Interface mutations in a nanobody designed against an NttA domain-containing protein

A helical lysine, hydrogen-bonded to the backbone of the binder's CDR3 loop, was the most distinctive residue of the site. It belonged to the target, the T2SS substrate NttA domain-containing protein of Methylovulum psychrotolerans, and the binder was a nanobody of 117 residues. All structures and effects on binding were computed rather than measured.

Target sequence: MKFRFFLGVIGLLLMQAAQANEVSGKQWKAMIITHFPPAFCEDDSYFRQCLKLSSNVCQKAALSATKTCLTTLKERIPTTFTSKEQATEVGTMLGKCVGLSLDLKFAHQKSADSQCADASNWEQ

Starting nanobody: QVQLQESGGGLVQPGGSLRLSCAASGSIDGKYFMGWYRQAPGKQREPVAISADGMTPEYAEPVKGRFTISRDNAQNKVYLQMNSLKPEDTAVYYCWLLLVNAPRPSWGQGTQVTVSS

Folding the sequences together gives this model.
């Protein structure tokens, strides 16, 4: 069983942005808000399996964490993204923020399975 | 490779305070998260606080208002000020660091905090 890929979701969003040349920070945030919750909450994700969340609870929590992380990292989000590399770095940092925030919120119900103790499984 | 060195643990009475420190060294290329986890006897390791440069810190619910994480970005250090300590705060506290561009965090060896009468 593989836990989750931030890179897969970020890669999909970047392909869309690359075709548009430049993406405003506002447009980028809207894409993140739309795509992060379902991506974090796939049936086989760490967040569903190890934090023992239903799809509905997971998606609500991931949306909330995404909005919080967009606020807490606002200084890292440019008015306009002008390169794929810039968007990847910020998107990866945001994805890690969301995963850490979810883990922080639901650690009290985390599975005892040894696969769930290793934080590196977030990014698989 | 990143190495982490914790310090500041010890024995303290309920209601007391401790300040944990963690210094990071080695190949710290780029932006990173840094913070604290803890593991009480017979329990899983759980997150306590997370931070990054330019980020408002986040805390686990049981420690909000009592613990404060702070950073010294010039020295790659993070601190955990623990106030109003309770017996349930007794644990090994682990510093950790996660580079934005790395797949796995680095962990310190841990420092024991014991809150007892």
């Amino acid at each position: 069983m593989k836990f989750r890929f931030f890179l897969g979701v970020i890669g999909l969003l970047l392909m869309q942005a690359a075709q548009a040349n430049e993406v405003s920070g506002k447009q980028w945030k809207a894409m993140i808000i739309t795509h992060f919750p379902p991506a974090f909450c796939e049936d086989d994700s760490y967040f569903r399996q190890c934090l023992k969340l239903s799809s509905n609870v997971c998606q609500k929590a991931a949306l909330s964490a995404t909005k919080t992380c967009l606020t807490t990292l606002k200084e890292r989000i440019p008015t306009t993204f002008t390169s794929k590399e810039q968007a990847t770095e910020v998107g990866t940092m945001l994805g890690k923020c969301v995963g850490l925030s979810l883990d922080l919120k639901f650690a009290h119900q985390k599975s005892a399975d040894s696969q769930c103790a290793d934080a590196s499984n977030w990014e698989q | 490779q990143v190495q982490l060195q914790e310090s500041g643990g010890g024995l303290v009475q309920p209601g007391g305070s401790l300040r944990l420190s963690c210094a990071a060294s080695g190949s710290i290329d780029g932006k990173y998260f840094m913070g604290w986890y803890r593991q009480a006897p017979g329990k899983q390791r759980e997150p306590v606080a997370i931070s990054a440069d330019g980020m408002t810190p986040e805390y686990a619910e049981p420690v909000k208002g009592r613990f404060t994480i702070s950073r010294d970005n010039a020295q790659n250090k993070v601190y955990l000020q623990m106030n109003s300590l309770k017996p349930e705060d007794t644990a090994v506290y682990y510093c950790w660091l996660l580079l934005v561009n790395a797949p796995r965090p680095s962990w310190g060896q841990g420092t024991q905090v014991t809150v007892s009468s």

Residues were numbered sequentially along each chain, not by an antibody scheme. Each trial mutated the best nanobody so far, called the parent, and was compared with it.

Trial 1 introduced Asn101Phe in CDR3, where the asparagine only grazed target Lys96. The predicted binding call was a gain, and the mutation was carried forward. The phenylalanine lay against target Thr88, Glu89 and Thr92, probably covering helix surface that the smaller side chain had left exposed.

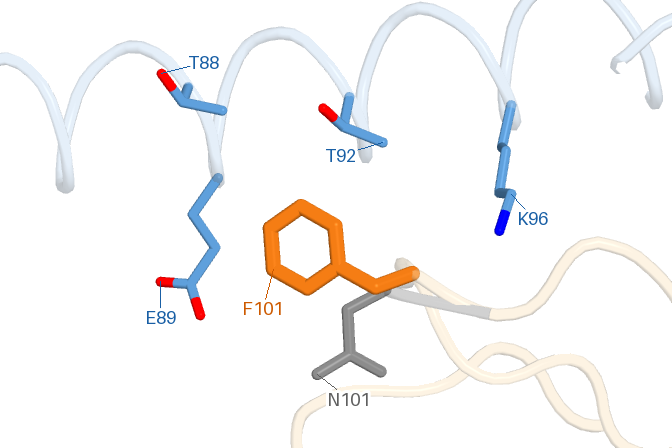
Asn101Phe is shown with the old side chain in gray, the new one in orange, and target Thr88, Glu89, Thr92 and Lys96 in blue. These views use one predicted model apiece and draw its polar contacts as dashes; the discussion ignores those that don't recur across predictions.

Trial 2 made Glu58Asp in CDR2, where the glutamate formed a hydrogen bond with target Ser101. The mutation sharply lowered predicted affinity. Aspartate rested against target Leu104 and no longer bonded to Ser101. Because the charge was unchanged, the shorter reach was the likely cause.

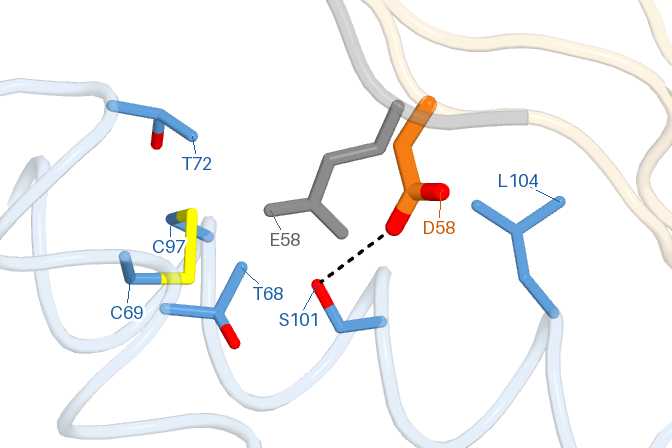
Glu58Asp is shown with target Thr72, Ser101 and Leu104.

Trial 3 replaced the same partner of target Ser101 through Glu58Ser. With this variant, binding was expected to decrease greatly relative to the parent. Serine merely brushed target Leu104, and both the Ser101 bond and a backbone bond between binder Thr56 and target Thr72 disappeared. This again suggested a need for a long polar side chain.

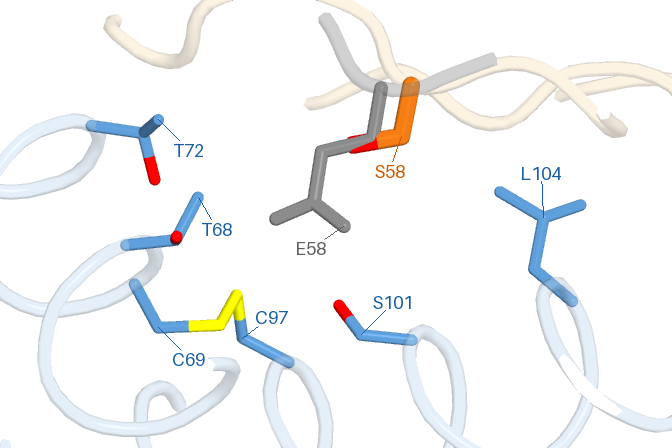
Glu58Ser is shown with target Thr72, Ser101 and Leu104.

Trial 4 combined Gly54Arg + Tyr59Ser + Val100Tyr. In CDR2, Gly54 skirted target Thr72, Leu73, Glu75 and Arg76, and Tyr59 lightly touched target Leu104. Val100 in CDR3 sat against target Thr92 and Met93, with its backbone bonded to Lys96. The prediction read as a probable large loss in affinity. No reliable binding orientation emerged, so the loss could not be assigned to any one mutation.

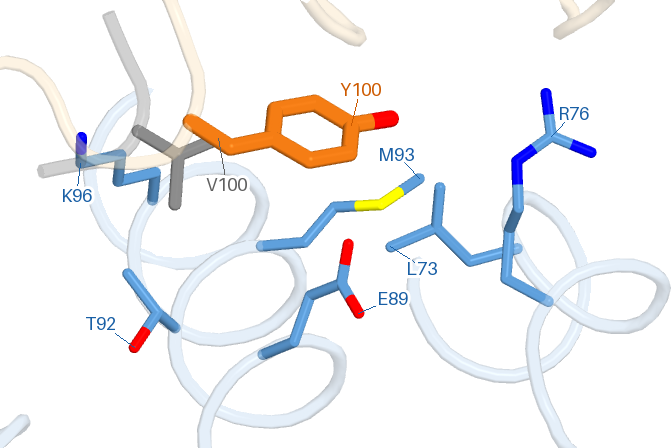
Val100Tyr is shown with target Glu89, Thr92, Met93 and Lys96.

Trial 5 tested Asp53Tyr + Leu98Val + Leu99Phe. Asp53 in CDR2 held target Arg76 through a salt bridge and a backbone hydrogen bond. In CDR3, Leu98 leaned on target Lys96, and the Leu99 backbone bonded to it. The predicted affinity trailed that of the parent by a wide margin. The complex could not be modelled with confidence. Removing the salt bridge may have contributed, but that change was not isolated.

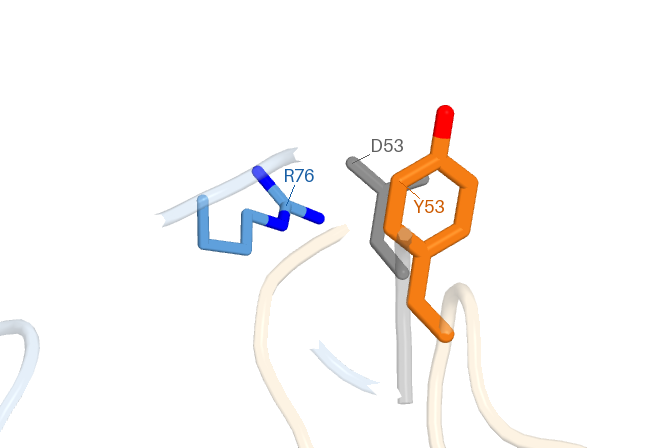
Asp53Tyr is shown with target Arg76.

Trial 6 made Phe101Asp, replacing the ring that covered target Thr88, Glu89 and Thr92. The computed binding call was a loss. Aspartate gave up those contacts and, like the original asparagine, scarcely reached target Lys96. The position appeared to prefer a large nonpolar group, and repulsion from target Glu89 may have added a penalty.

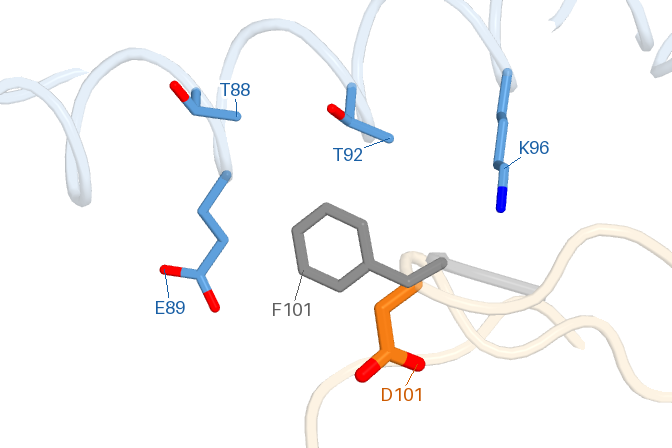
Phe101Asp is shown with target Thr88, Glu89, Thr92 and Lys96.

Trial 7 introduced Ala102Gln in CDR3, where the alanine backbone bonded to target Lys96. The mutation left predicted affinity about unchanged, and the parent was retained. Glutamine kept the same bond, presumably because a main-chain interaction depends little on the side chain.

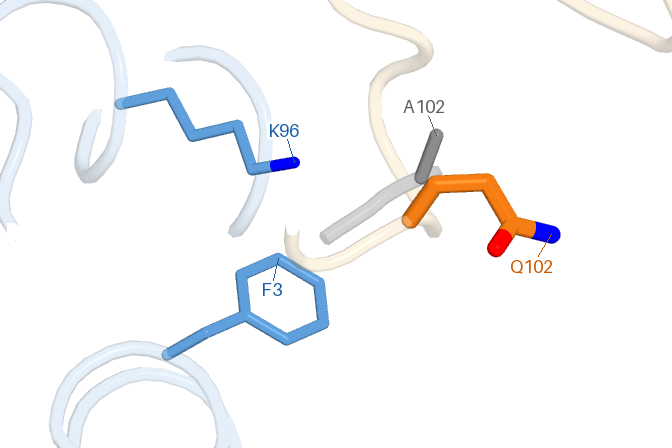
Ala102Gln is shown with target Phe3 and Lys96.

Trial 8 combined Lys31Glu + Met55Leu + Trp96Val. Lys31 in CDR1 formed a salt bridge with target Glu89 but also lay against the like-charged Arg76. Met55 in CDR2 contacted target Thr72 and Leu73, and Trp96 in CDR3 contacted target Leu100. Binding of this variant was expected to fall far below that of the parent. Its placement on the target was uncertain, leaving no contacts to explain the result.

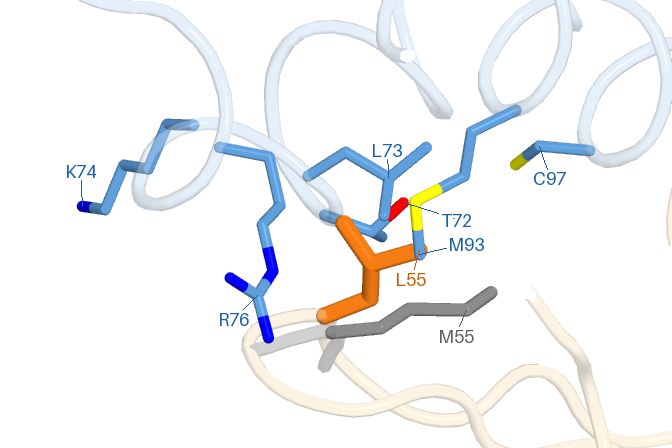
Met55Leu is shown with target Thr72, Leu73 and Arg76, with the variant laid onto the parent's pose.

Trial 9 tested Phe33Met + Thr56Asn + Tyr59Ser. Phe33 in CDR1 nestled among target Met93, Lys96, Cys97 and Leu100. In CDR2, Thr56 touched target Thr72 and shared a backbone hydrogen bond with it, while Tyr59 grazed target Leu104. The modelling pointed to a probable steep loss in affinity. It gave no dependable complex, and the three effects could not be separated.

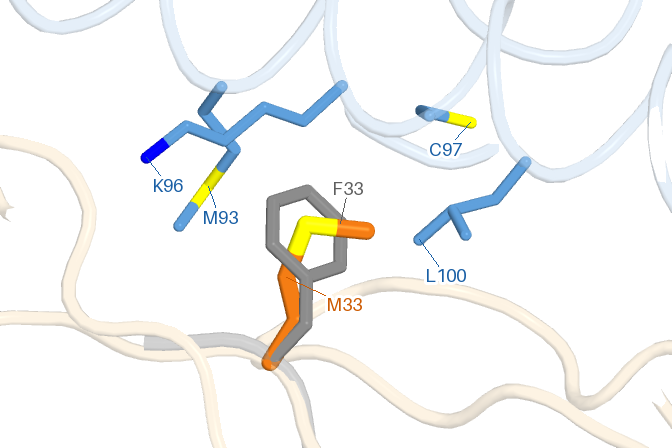
Phe33Met is shown with target Met93, Lys96, Cys97 and Leu100.

Trial 10 made Ile50Arg in CDR2, where isoleucine rested on target Leu100 and Leu104. The computed affinity fell well short of the parent's. No trustworthy bound arrangement was found, plausibly because burying a charge against leucines is costly.

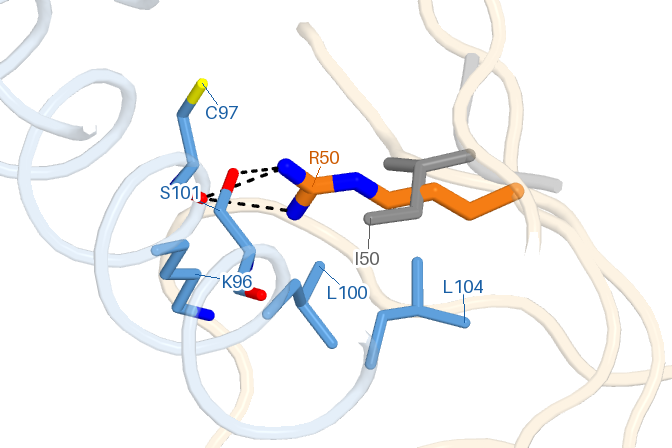
Ile50Arg is shown with target Leu100, Ser101 and Leu104.

Trial 11 introduced Phe33Trp, enlarging the ring that met target Met93, Lys96, Cys97 and Leu100. The predicted call was a large loss in binding. Tryptophan touched the same residues, but contacts shifted elsewhere: binder Met55 exchanged target Leu73 for Cys97, and framework Pro47 left target Asp103. The bulkier ring probably disturbed the fit of the surrounding interface.

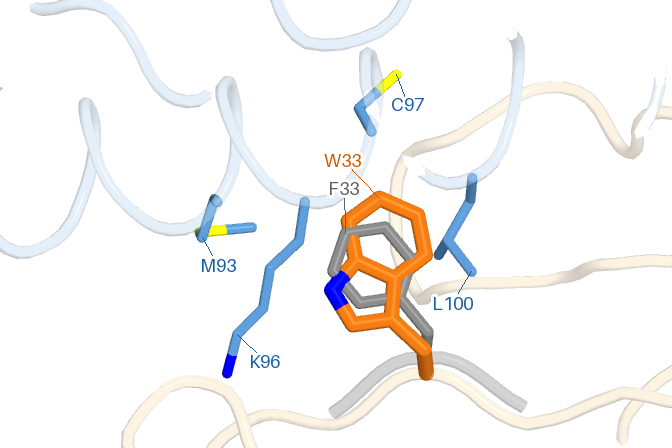
Phe33Trp is shown with target Met93, Lys96, Cys97 and Leu100.

Trial 12 made Val100Glu, where valine contacted target Thr92 and Met93 and bonded through its backbone to Lys96. The mutation greatly lowered modelled affinity. Glutamate retained the backbone bond and the Met93 contact but lost Thr92, and binder Lys31 no longer lay against target Glu89. A carboxylate likely suited this partly nonpolar surface poorly.

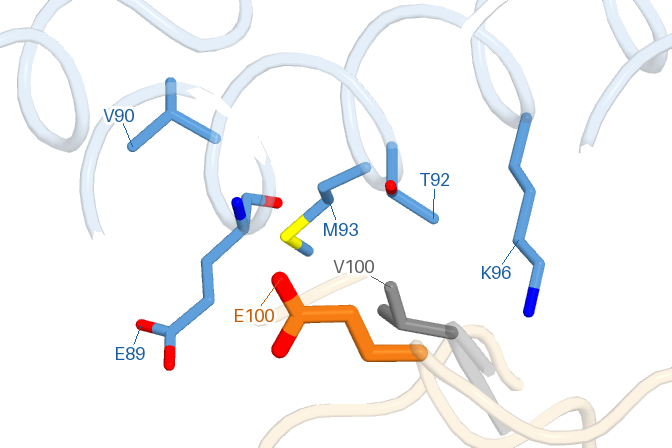
Val100Glu is shown with target Glu89, Thr92, Met93 and Lys96.

Trial 13 tested Gly54Tyr, at the glycine that skirted target Thr72, Leu73, Glu75 and Arg76. With tyrosine there, binding was expected to decrease steeply. The nanobody could not be placed reliably. The loop may have lacked room for a large side chain or required glycine's flexibility, and either would also fit the result for the variant containing Gly54Arg.

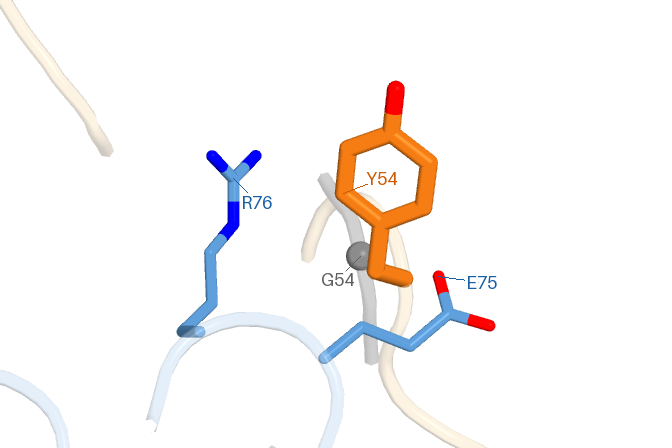
Gly54Tyr is shown with target Glu75 and Arg76.

Trial 14 combined Lys31Phe + Phe33Tyr + Glu58Gln. Binder Lys31 touched target Arg76 and Glu89, Phe33 occupied the patch around target Met93 and Leu100, and Glu58 bonded to target Ser101. The prediction read as a probable gain in affinity, and all three mutations were carried forward. Phe31 lay against target Leu73, Arg76 and Met93, giving up the salt bridge but removing the like-charge pairing. Tyr33 added a hydrogen bond to the backbone of target Met93, and Gln58 preserved the Ser101 bond. These changes apparently outweighed weakened contact with target Thr72, although none could be credited alone.

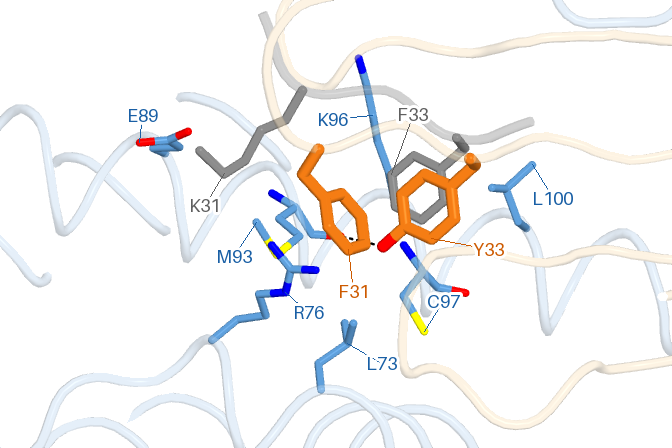
Lys31Phe + Phe33Tyr is shown with target Leu73, Arg76, Met93, Cys97 and Leu100.

Trial 15 introduced Trp96Met in CDR3, where tryptophan leaned on target Leu100. The predicted affinity exceeded that of the parent, and the mutation was kept. Methionine made only glancing contact with Leu100, but new hydrogen bonds joined the backbone of framework Arg45 to target Lys110 and CDR3 Arg104 to target Asn121. The local contact did not explain the gain, though the slimmer side chain may have let the nanobody settle differently.

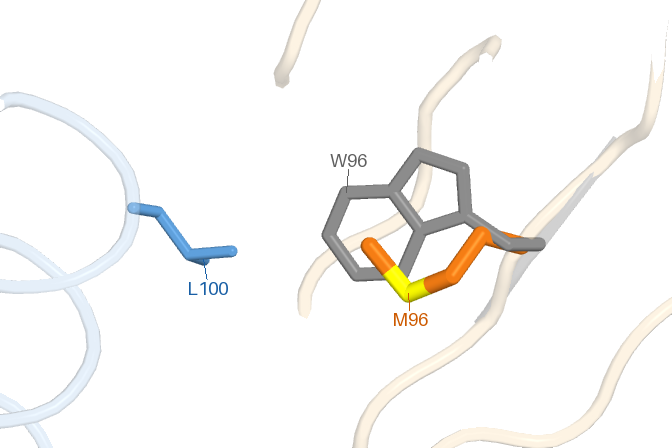
Trp96Met is shown with target Leu100.

Trial 16 made Ile50Phe, again replacing the isoleucine on target Leu100 and Leu104. The computed binding call was essentially no change, and the parent was retained. Phenylalanine touched both leucines and added target Ser101, but contacts elsewhere were lost, including the bond from binder Arg104 to target Asn121. The gains and losses probably offset each other.

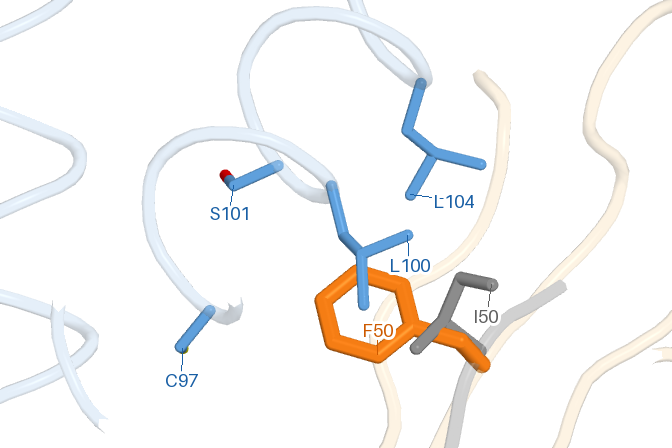
Ile50Phe is shown with target Cys97, Leu100, Ser101 and Leu104.

The best design came from trial 15 and carried Lys31Phe + Phe33Tyr + Glu58Gln + Trp96Met + Asn101Phe. It was predicted to bind far better than the starting nanobody, and its interface was modelled with confidence.

Final nanobody: QVQLQESGGGLVQPGGSLRLSCAASGSIDGFYYMGWYRQAPGKQREPVAISADGMTPQYAEPVKGRFTISRDNAQNKVYLQMNSLKPEDTAVYYCMLLLVFAPRPSWGQGTQVTVSS

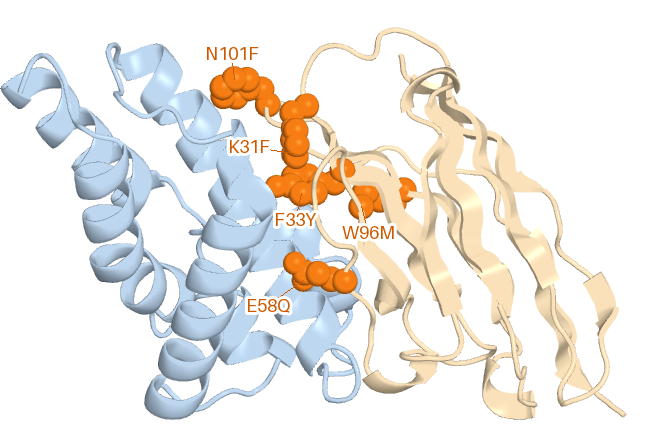
The final complex is shown with the target in pale blue, the binder in pale orange, and the side chains that differ from the start as orange spheres.

Overall, the predictions favored a binder that covered the target's helices with nonpolar side chains: phenylalanine at position 101, valine at 100, and isoleucine or phenylalanine at 50. They preferred methionine to tryptophan at 96, and favored Phe31, Tyr33 and Gln58 as a set. Position 58 appeared to need a polar side chain long enough to reach target Ser101. The favored design also retained the CDR3 backbone bonds to target Lys96, the salt bridge from Asp53 to target Arg76, and bonds from framework Gln44 and Arg45 to the target loop spanning Lys110 to Asp113. The predictions argued against arginine at binder position 50, acidic residues at 100 or 101, short side chains at 58, tryptophan at 33, and bulky replacements for Gly54.